# Reading a minibinder interface on a Streptomyces proteinase inhibitor

The target is a Streptomyces serine proteinase inhibitor of the SSI (Streptomyces subtilisin inhibitor) family.

Target sequence: MSIRYARAARSVPFLATTAAALAISMATPAMAAAPPGPSADLGILVFHGDDIRQYGLECAPDGGSHPDAGTACDQLRKVDGNLLTLRPGSHPACQKPETDPVDVEIMGRWNGMITVFNERYPNPKCAEVSAGLVVPVH

The binder is a helical miniprotein of 91 residues.

Starting binder sequence: SAPEEFDRAARRFLRTGRKGDLDAVIRAFKRVIRVSFPDPGEAQALAERIEVLERLLDARHRAGRVSPKKARTFYDVLTNGKALVLRLAAQ

A model of the two together, with the target as the first chain:
């Protein structure tokens, strides 16, 4: 039976840093952690053509299967979870005919409150500029 | 009810293999997730219904009764739908 103990115990090469130790010891006080933002647990479905994709987005702590939860949660915190801000706006891409639609469904909880959103964008560029920080669009 | 409508649409598509019937499944699925979500029991029940549909799709696909392309789309609805529904049920 093989026993593998050396995983973490032998962080040996400390010595090479003595010459590069221009580590000026400015004792930085431990910074108090910012209060956690509102918690969230959202399911996101994206329909485009024949593709259907699902992502989980968690906030405070940021995570889930979302490819960039930190950015998505930062954007949602800026608008306090108001998903109506993801609707198509005046961007020229959103003024084009609906030739390549993207459908988005979001549901779950933001700060304990049931939160739902659904929208149909006329094309992927409109979806990207309107919601791309929160909704992965390809 | 929305769960029964979803089930009927899914079984109709499995019988016919038509794109229009697959489009109807997707529409019914969007409705059923909206009404099932608030209740973890309803969300769990929908996940179990999806698992039954996965088995039926497997059987029809192996029998050559659904085109490979439409089977992949329906698998994507079922698989991504189940993932969403189980996430919501765990809240």
């Amino acid at each position: 039976m093989s026993i593998r103990y050396a995983r973490a115990a032998r962080s040996v090469p400390f010595l090479a840093t003595t010459a590069a130790a221009l580590a000026i010891s400015m004792a930085t006080p431990a910074m108090a952690a910012a209060p956690p933002g509102p918690s969230a647990d959202l399911g996101i479905l994206v329909f485009h053509g024949d593709d259907i994709r699902q992502y989980g987005l968690e906030c405070a702590p940021d995570g889930g299967s979302h490819p960039d939860a930190g950015t998505a949660c930062d954007q949602l915190r800026k608008v306090d979870g108001n998903l109506l801000t993801l609707r198509p706006g005046s961007h020229p891409a959103c003024q084009k005919p609906e030739t390549d639609p993207v459908d988005v469904e979001i549901m779950g909880r933001w700060n304990g409150m049931i939160t739902v959103f659904n929208e149909r964008y006329p094309n992927p560029k409109c979806a990207e500029v309107s919601a791309g920080l929160v909704v992965p669009v390809h | 009810s929305a769960p029964e409508e979803f089930d009927r649409a899914a079984r109709r598509f499995l019988r016919t293999g038509r794109k229009g019937d697959l489009d109807a499944v997707i529409r019914a699925f969007k409705r059923v997730i909206r009404v099932s979500f608030p209740d973890p029991g309803e969300a769990q029940a929908l996940a179990e219904r999806i698992e039954v549909l996965e088995r039926l799709l497997d059987a029809r696909h192996r029998a050559g009764r659904v085109s490979p392309k439409k089977a992949r789309t329906f698998y994507d609805v079922l698989t991504n739908g189940k993932a969403l529904v189980l996430r919501l049920a765990a809240q």

The site is a face of the target built from β-strands and their adjoining loops. It exposes hydrophobic side chains (L45, F47, I52, M107, I114, V116) along with acidic ones (D41, D50, E58, D103, E105). The binder lays helices 2 and 4 across it.

All structures and outcomes here come from computation, not from measurement. Each mutant is built on the running best and compared with it, and substitutions are always in the binder.

## 1. P38→M and L84→F

P38, in helix 2, grazes the target's I114. L84, in helix 4, rests on the target's G43, L45, Q54 and M107.

The predicted call for this pair: better. F84 keeps the leucine's partners and adds target I44, while M38 makes no lasting contact. Glycine has no side chain, so a ring may cover the open surface at G43 more fully, although the two substitutions are not separated. Both enter the running best.

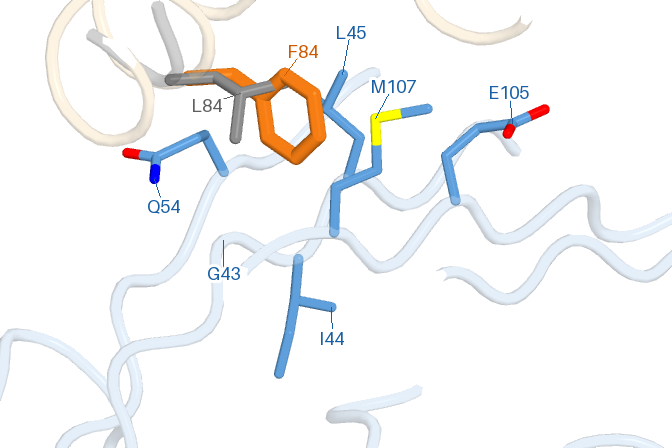
L84→F beside target G43, I44, L45, Q54 and M107, with the old side chain gray, the new one orange and target residues blue. In every panel, a dashed line is a polar contact in that particular model; a bond that most other predictions lack is treated as absent in the text.

## 2. F84→T, R87→K and Q91→D

F84 covers the patch around target L45. R87 forms salt bridges with target D41 and E58, and the terminal Q91 hydrogen-bonds to the backbone of target D41 and R109.

This combination is predicted to be very unfavorable for binding. No reliable bound arrangement emerges. Plausibly, threonine is too small for the patch, lysine bridges two carboxylates less readily, and aspartate repels target D41.

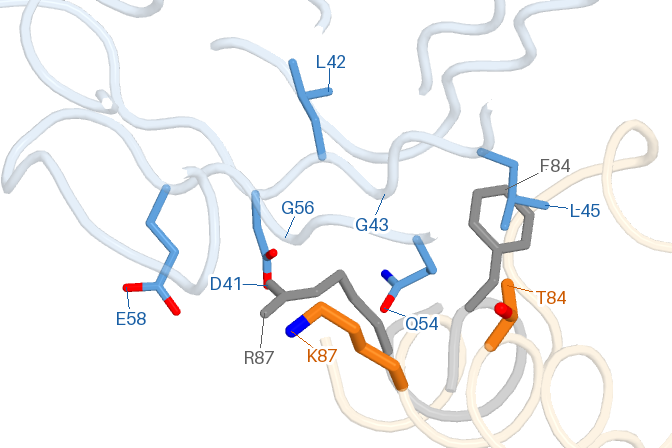
F84→T and R87→K near target D41, G43, L45 and E58.

## 3. D7→F, F37→M, A83→R and F84→L

D7, in helix 1, is off the interface. F37, in helix 2, lies on target I114 and V116, A83 touches target Q54, and F84 covers the L45 patch.

In the model, this mutant engages the target far less strongly than the running best does. The binder shifts. R83 gains a salt bridge to target D41, but F7 and M37 hold nothing, L84 only skims the surface, and binder K30 loses its bridge to target D103. The new ion pair apparently cannot make up for the lost packing.

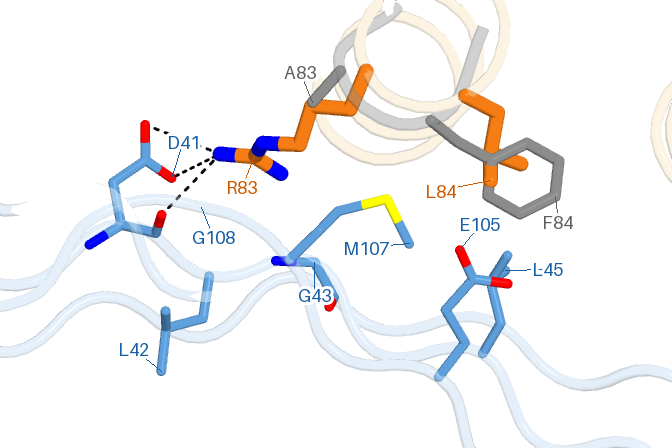
F84→L and A83→R near target D41, L42, L45 and M107, with the old binder laid onto the new pose.

## 4. I26→F, D76→Y, R87→W and L88→V

I26 leans on target F47 and L88 on target M107. R87 pairs with target D41 and E58, while D76 has no stable partner.

With these substitutions, predicted binding appears greatly diminished. F26 adds target D50, Y76 reaches target D51, and W87 lies over target L42, G43 and G56. However, the salt bridges at 87 are gone and V88 loses touch. Extra aromatic surface may be a poor trade for a charge matched to its neighbors.

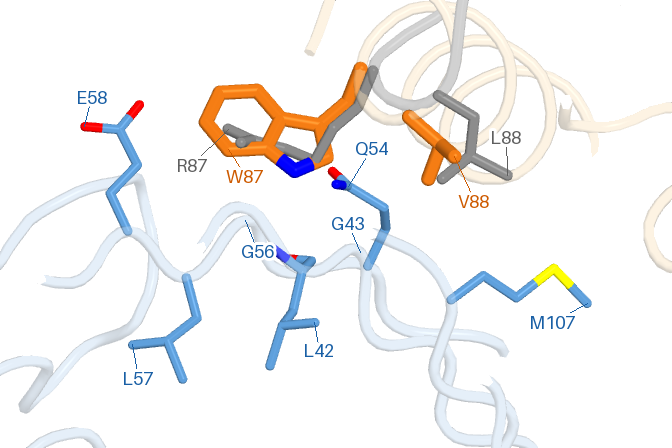
R87→W and L88→V near target L42, G43, G56, E58 and M107.

## 5. S36→A, R72→K, V77→I and N80→I

S36 and R72 make no lasting target contact. V77 touches target I52. N80 lies along target I52, R53 and Q54, hydrogen-bonding to the backbone of I52 and Q54.

Binding after these substitutions is predicted to be stronger. I77 and I80 both meet target I52, and I80 also touches Q54, while A36 and K72 stay off the interface. Elsewhere, binder K19 gains a salt bridge to target D50. Nonpolar packing around I52 may outweigh the lost hydrogen bonds, though no substitution is tested alone. All four are carried forward.

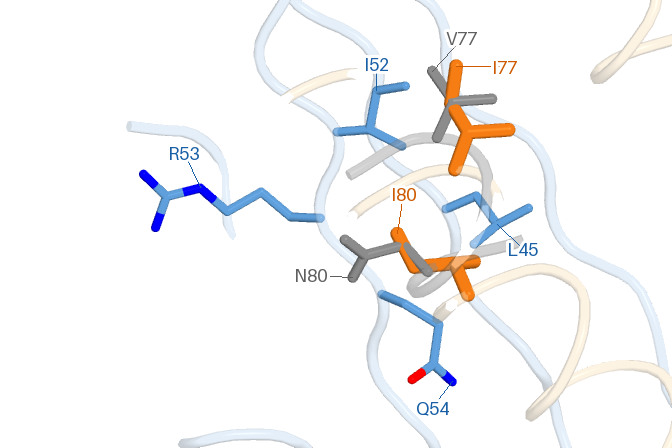
N80→I and V77→I beside target L45, I52, R53 and Q54.

## 6. L22→H and K30→V

L22, in helix 2, brushes target D50. K30 lies against target F47 and forms a salt bridge with D103, despite the nearby positive charge of target R120.

The computed call: much worse. The model cannot place this binder with confidence. Lysine offers both a nonpolar stem and a charged tip, and valine has neither the reach nor the charge. H22 may also contribute.

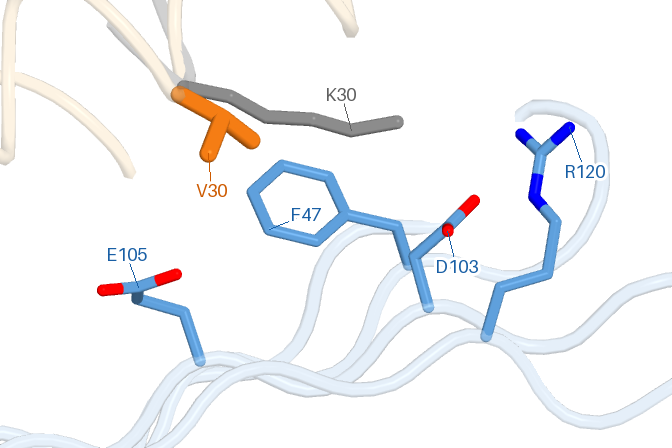
K30→V near target F47, D103, E105 and R120.

## 7. K19→A, L22→A, R34→M and F37→W

K19 and R34 form salt bridges with target D50 and E105, respectively, and L22 grazes D50. F37 now sits against target M107, G108, I114 and V116.

This set is expected to be highly unfavorable for binding. No dependable complex is found. Helix 2 gives up charges that complement the acidic target, and tryptophan may also be too bulky at 37.

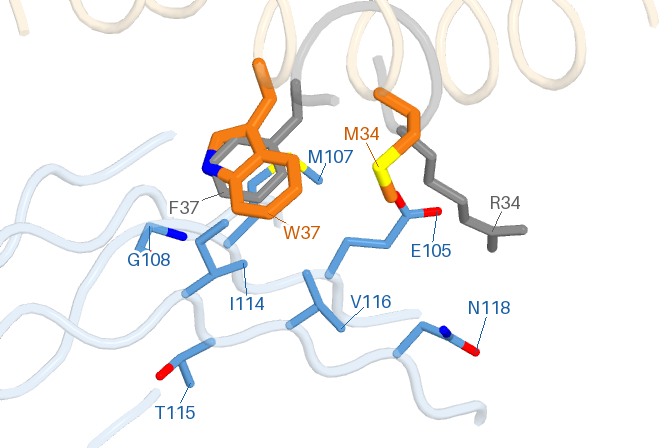
F37→W and R34→M near target E105, M107, G108, I114 and V116.

## 8. E54→Q, F74→M and L88→Y

The binder's E54 is in helix 3, and its F74 and L88 are in helix 4. None holds a steady target contact in the running best.

This mutant is predicted to engage the target more strongly than the running best does. Y88 spreads over target D41, L42 and G43, and binder F84 gains contact with target G43 and L45. The other two substituted positions stay off the interface. The tyrosine, reaching where leucine does not, is the likeliest contributor, but indirect effects cannot be excluded. All three are kept.

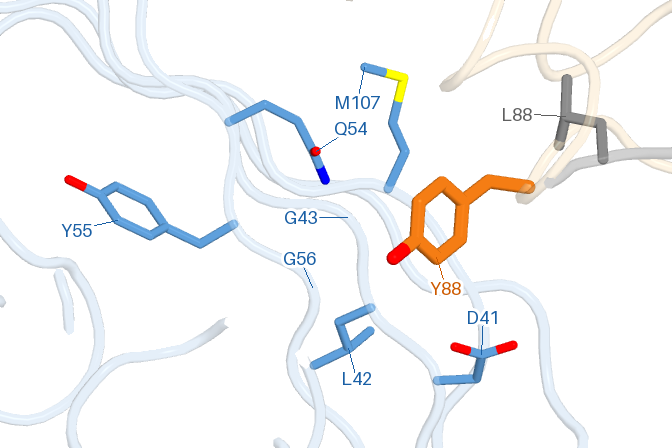
L88→Y beside target D41, L42, G43 and M107.

## 9. F29→Y and F84→L

F29, in helix 2, touches target F47. F84 spans target G43, L45 and M107.

In the presence of this pair, modelled binding appears sharply diminished. Y29 still meets F47, but L84 retains only L45. Together with mutant 1, this suggests that phenylalanine fills the patch better than leucine, although the new hydroxyl at 29 could carry its own cost.

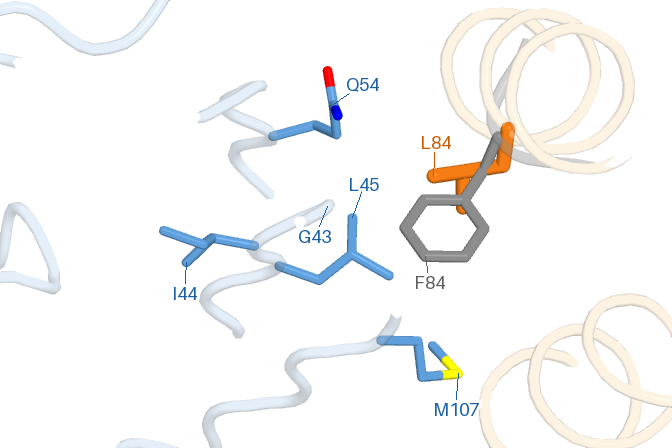
F84→L against target G43, L45 and M107.

## 10. K19→N, K30→Q and F37→P

K19 pairs with target D50 and K30 with target D103. F37 covers the patch around target M107 and V116.

Predicted binding after these substitutions is far weaker, with no trustworthy placement on the target. Neutral amides cannot form salt bridges. Proline removes the ring and, lacking a backbone NH, may also distort the end of helix 2.

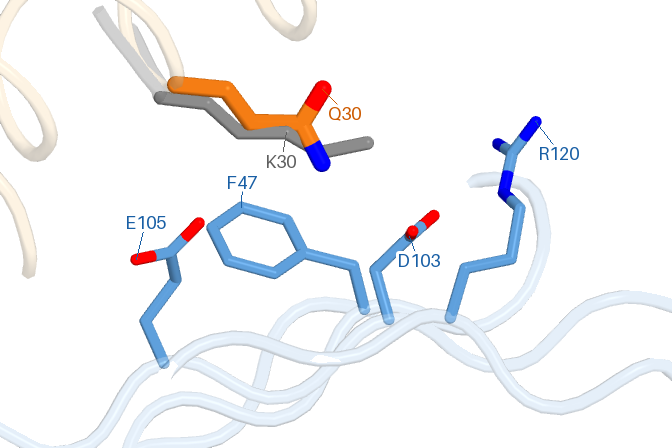
K30→Q near target F47, D103, E105 and R120, with the mutant laid onto the earlier design's pose.

## 11. K30→G, I80→N, F84→L and Y88→L

K30 contacts target F47 and D103. Along helix 4, I80 lies on target residues 52–54, F84 on G43, L45 and M107, and Y88 on residues 41–43.

The predicted call: far worse. No convincing complex forms in the model. Three positions revert to their starting residues, probably thinning the packing of helix 4, while glycine removes the side chain at 30 and tends to loosen helices.

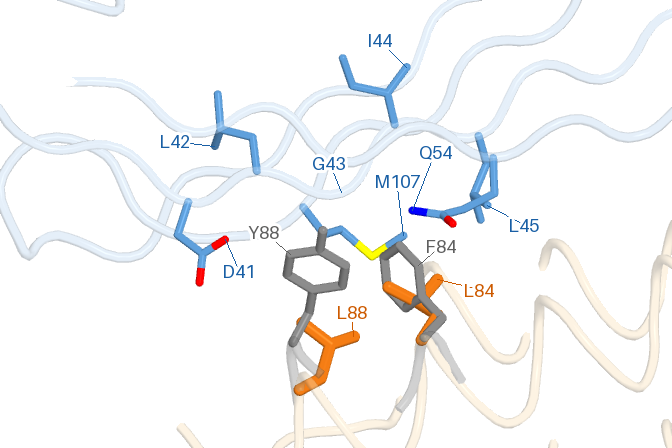
Y88→L and F84→L near target D41, L42, G43, L45 and M107, with the mutant laid onto the earlier design's pose.

## 12. T73→S, F84→W and R87→Y

T73, in helix 4, touches target D50 and hydrogen-bonds to its backbone. F84 covers the L45 patch, and R87 bridges target D41 and E58.

These substitutions are computed to be very unfavorable for binding. S73 keeps the hydrogen bond and W84 keeps the phenylalanine's partners, but Y87 finds no stable contact. As in mutant 4, losing arginine between two acidic residues is a likely cost.

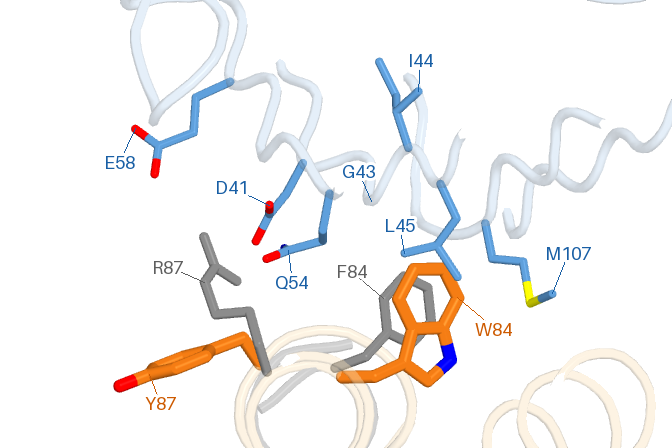
F84→W and R87→Y near target D41, G43, L45, E58 and M107.

## 13. K19→E and F37→M

K19 forms a salt bridge with target D50. F37 touches target M107, G108, I114 and V116.

The modelled mutant engages the target much less strongly than the running best does. E19 puts a negative charge beside D50, and binder T73 loses its hold on that residue. M37 keeps only M107 and V116. Repulsion and thinner packing probably both matter.

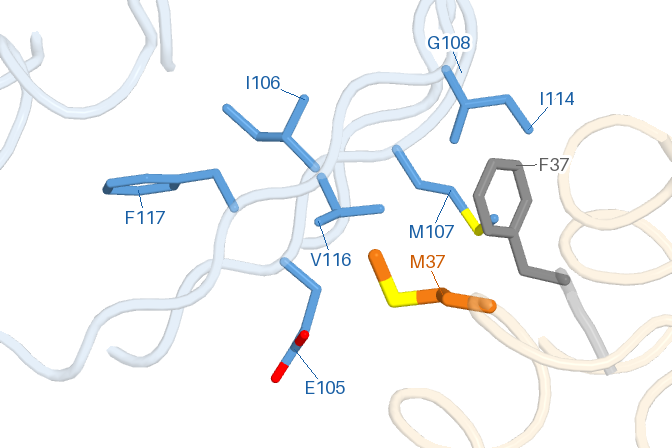
F37→M near target M107, G108, I114 and V116.

## 14. K19→R and F37→V

The same positions change again: K19, the partner of target D50, and F37, which spans from target M107 to I114 and V116.

With this pair, predicted binding appears diminished. R19 preserves the salt bridge, whereas V37 reaches only M107, so the smaller side chain is the likelier cause. The drop is milder than in mutant 13, consistent with a benefit from positive charge at 19.

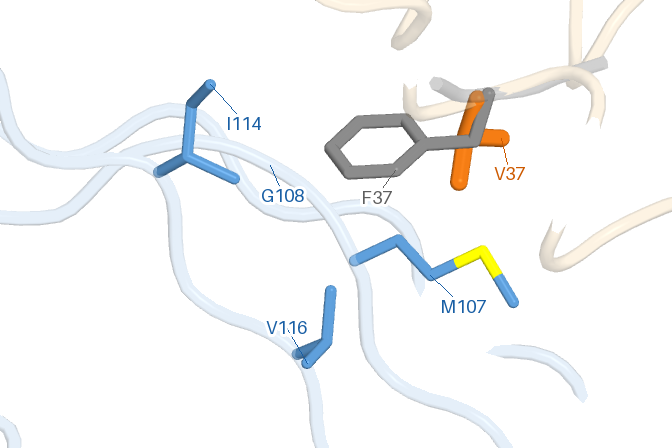
F37→V near target M107, G108, I114 and V116.

## 15. F29→L, D76→A, F84→Y and Y88→D

F29 touches target F47, and D76 has no steady partner. F84 and Y88 flank target G43, with Y88 also on D41 and L42.

Binding after these substitutions is expected to be much weaker. The binder shifts, and its K19 parts from target D50. L29 keeps F47 and A76 grazes target I52. Y84 gains hydrogen bonds to the backbone of target I44 and Y55, but D88 touches nothing. Trading a ring for a carboxylate near target D41 may cost more than those bonds return.

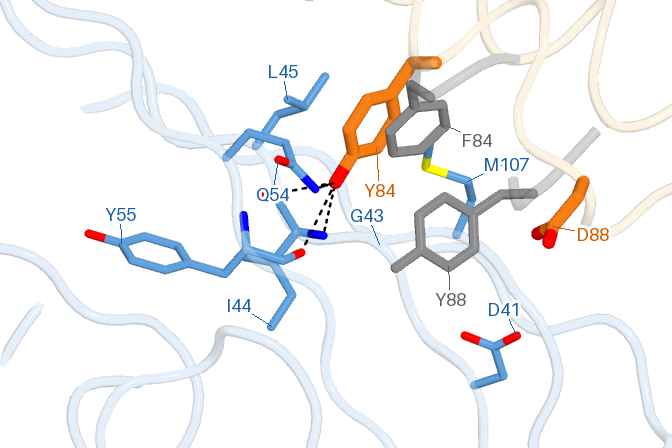
F84→Y and Y88→D near target D41, G43, I44, L45 and Y55.

## 16. K30→L, F37→L, D76→E and A90→E

K30 pairs with target D103, and F37 covers the M107 patch. D76 makes no lasting contact, and A90, in the terminal loop, skims target R109.

The computed call: much worse. L30 still touches target F47 and D103 but has no salt bridge, and L37 keeps only M107. E76 and E90 merely brush target I52 and R109, respectively. The result suggests that nonpolar contact alone is insufficient at 30, though the smaller residue at 37 confounds this reading.

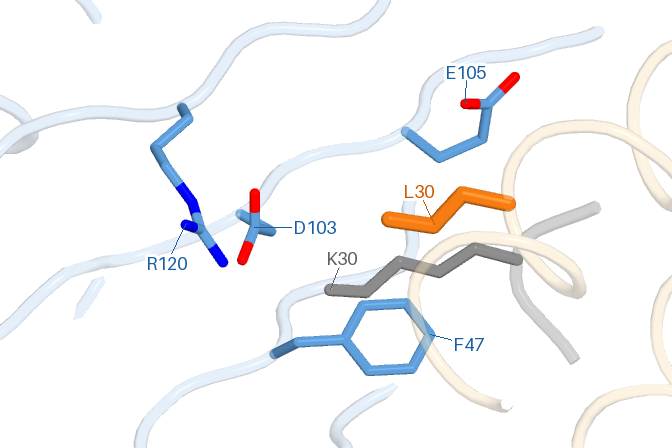
K30→L near target F47, D103, E105 and R120.

## 17. K30→L, F37→I and I80→M

K30 contacts target F47 and D103, F37 the patch around target M107, and I80 the target strand from I52 to Q54.

This trio is predicted to be highly unfavorable for binding. The model settles on no reliable pose. As in mutant 16, helix 2 loses both a charge and a ring, so little can be inferred about methionine at 80.

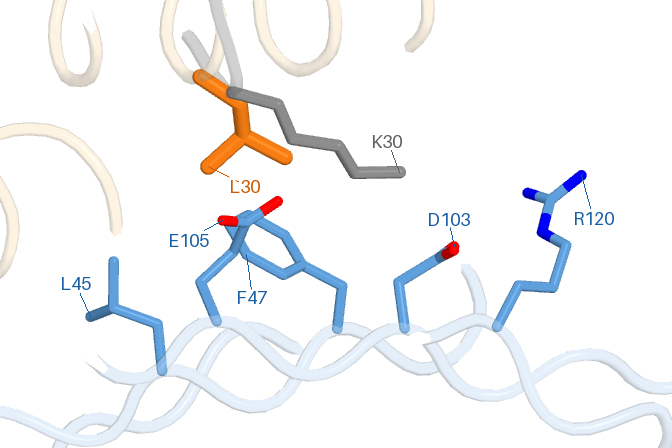
K30→L near target L45, F47, D103 and E105, with the mutant laid onto the earlier design's pose.

## 18. K19→N, I33→W and D76→N

K19 pairs with target D50, and I33 nestles against target L45 and M107. D76 has no stable contact.

In the model, this mutant engages the target far less strongly than the running best does. N19 loses D50, and N76 just grazes target I52. W33 adds target E105, but binder F29 leaves target F47 and binder F37 leaves target V116. The large indole may prop helix 2 away from the surface, compounding the lost salt bridge.

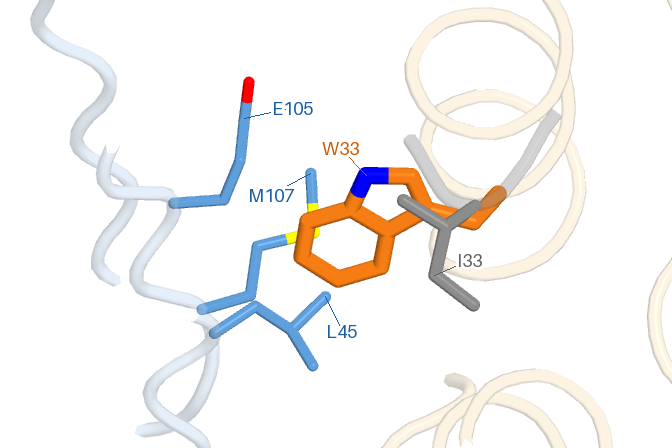
I33→W beside target L45, E105 and M107.

## 19. F29→L and K30→R

Both F29 and K30 lie against target F47, and K30 also forms a salt bridge with target D103.

In the presence of this pair, predicted binding appears greatly diminished. R30 bridges both D103 and E105 of the target, but L29 loses F47. Farther away, binder T73 loses its hydrogen bond to target D50, and binder R87 its bridge to target E58. A local gain may have unsettled the wider fit, but the contacts do not show which substitution is responsible.

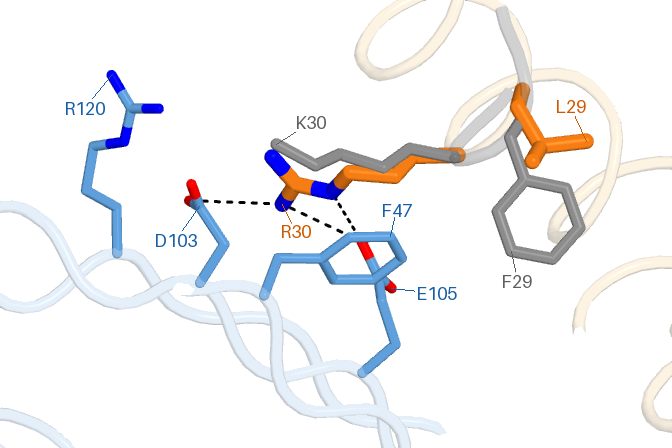
K30→R and F29→L near target F47, D103, E105 and R120.

## What this target wants from a binder

The best design overall is mutant 8, which is predicted to bind far better than the start and has a confidently modelled interface. It carries S36→A, P38→M, E54→Q, R72→K, F74→M, V77→I, N80→I, F84→L's reverse (L84→F) and L88→Y.

Final binder sequence: SAPEEFDRAARRFLRTGRKGDLDAVIRAFKRVIRVAFMDPGEAQALAERIEVLQRLLDARHRAGRVSPKKAKTMYDILTIGKAFVLRYAAQ

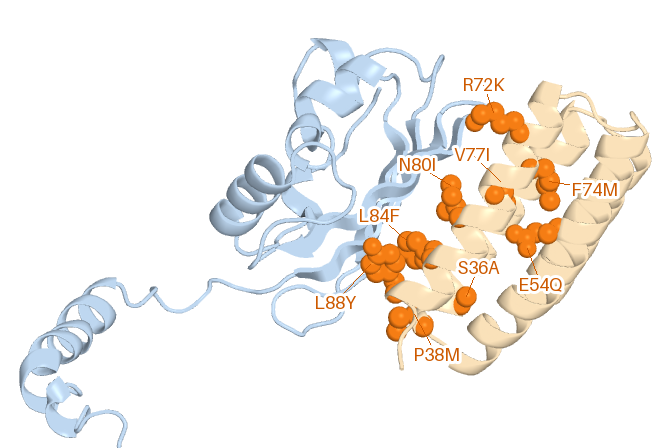
The whole final complex, with the target pale blue, the binder pale orange and side chains that differ from the start shown as orange spheres.

Since every mutant combines substitutions, preferences at single positions remain inferences. On helix 4, the predictions favor phenylalanine at 84 over target G43, L45 and M107, tyrosine at 88 along target residues 41–43, and isoleucines at 77 and 80 against target I52. On helix 2, they favor keeping I26 and F29 on target F47, a medium-sized hydrophobic residue at 33, and phenylalanine at 37 across target M107, I114 and V116.

Around this core, the predictions favor positive charges facing the target's acidic residues: binder K19 with target D50, K30 with D103, R34 with E105, and R87 with D41 and E58. Binder T73 adds a hydrogen bond to the backbone of target D50.

They disfavor mutants that neutralize or reverse those charges, place acidic side chains near target D41, shrink the rings at 37, 84 or 88, or bring tryptophan into the interface. Extra hydrogen bonds or salt bridges do not rescue the predicted binding of mutants that give up contacts elsewhere.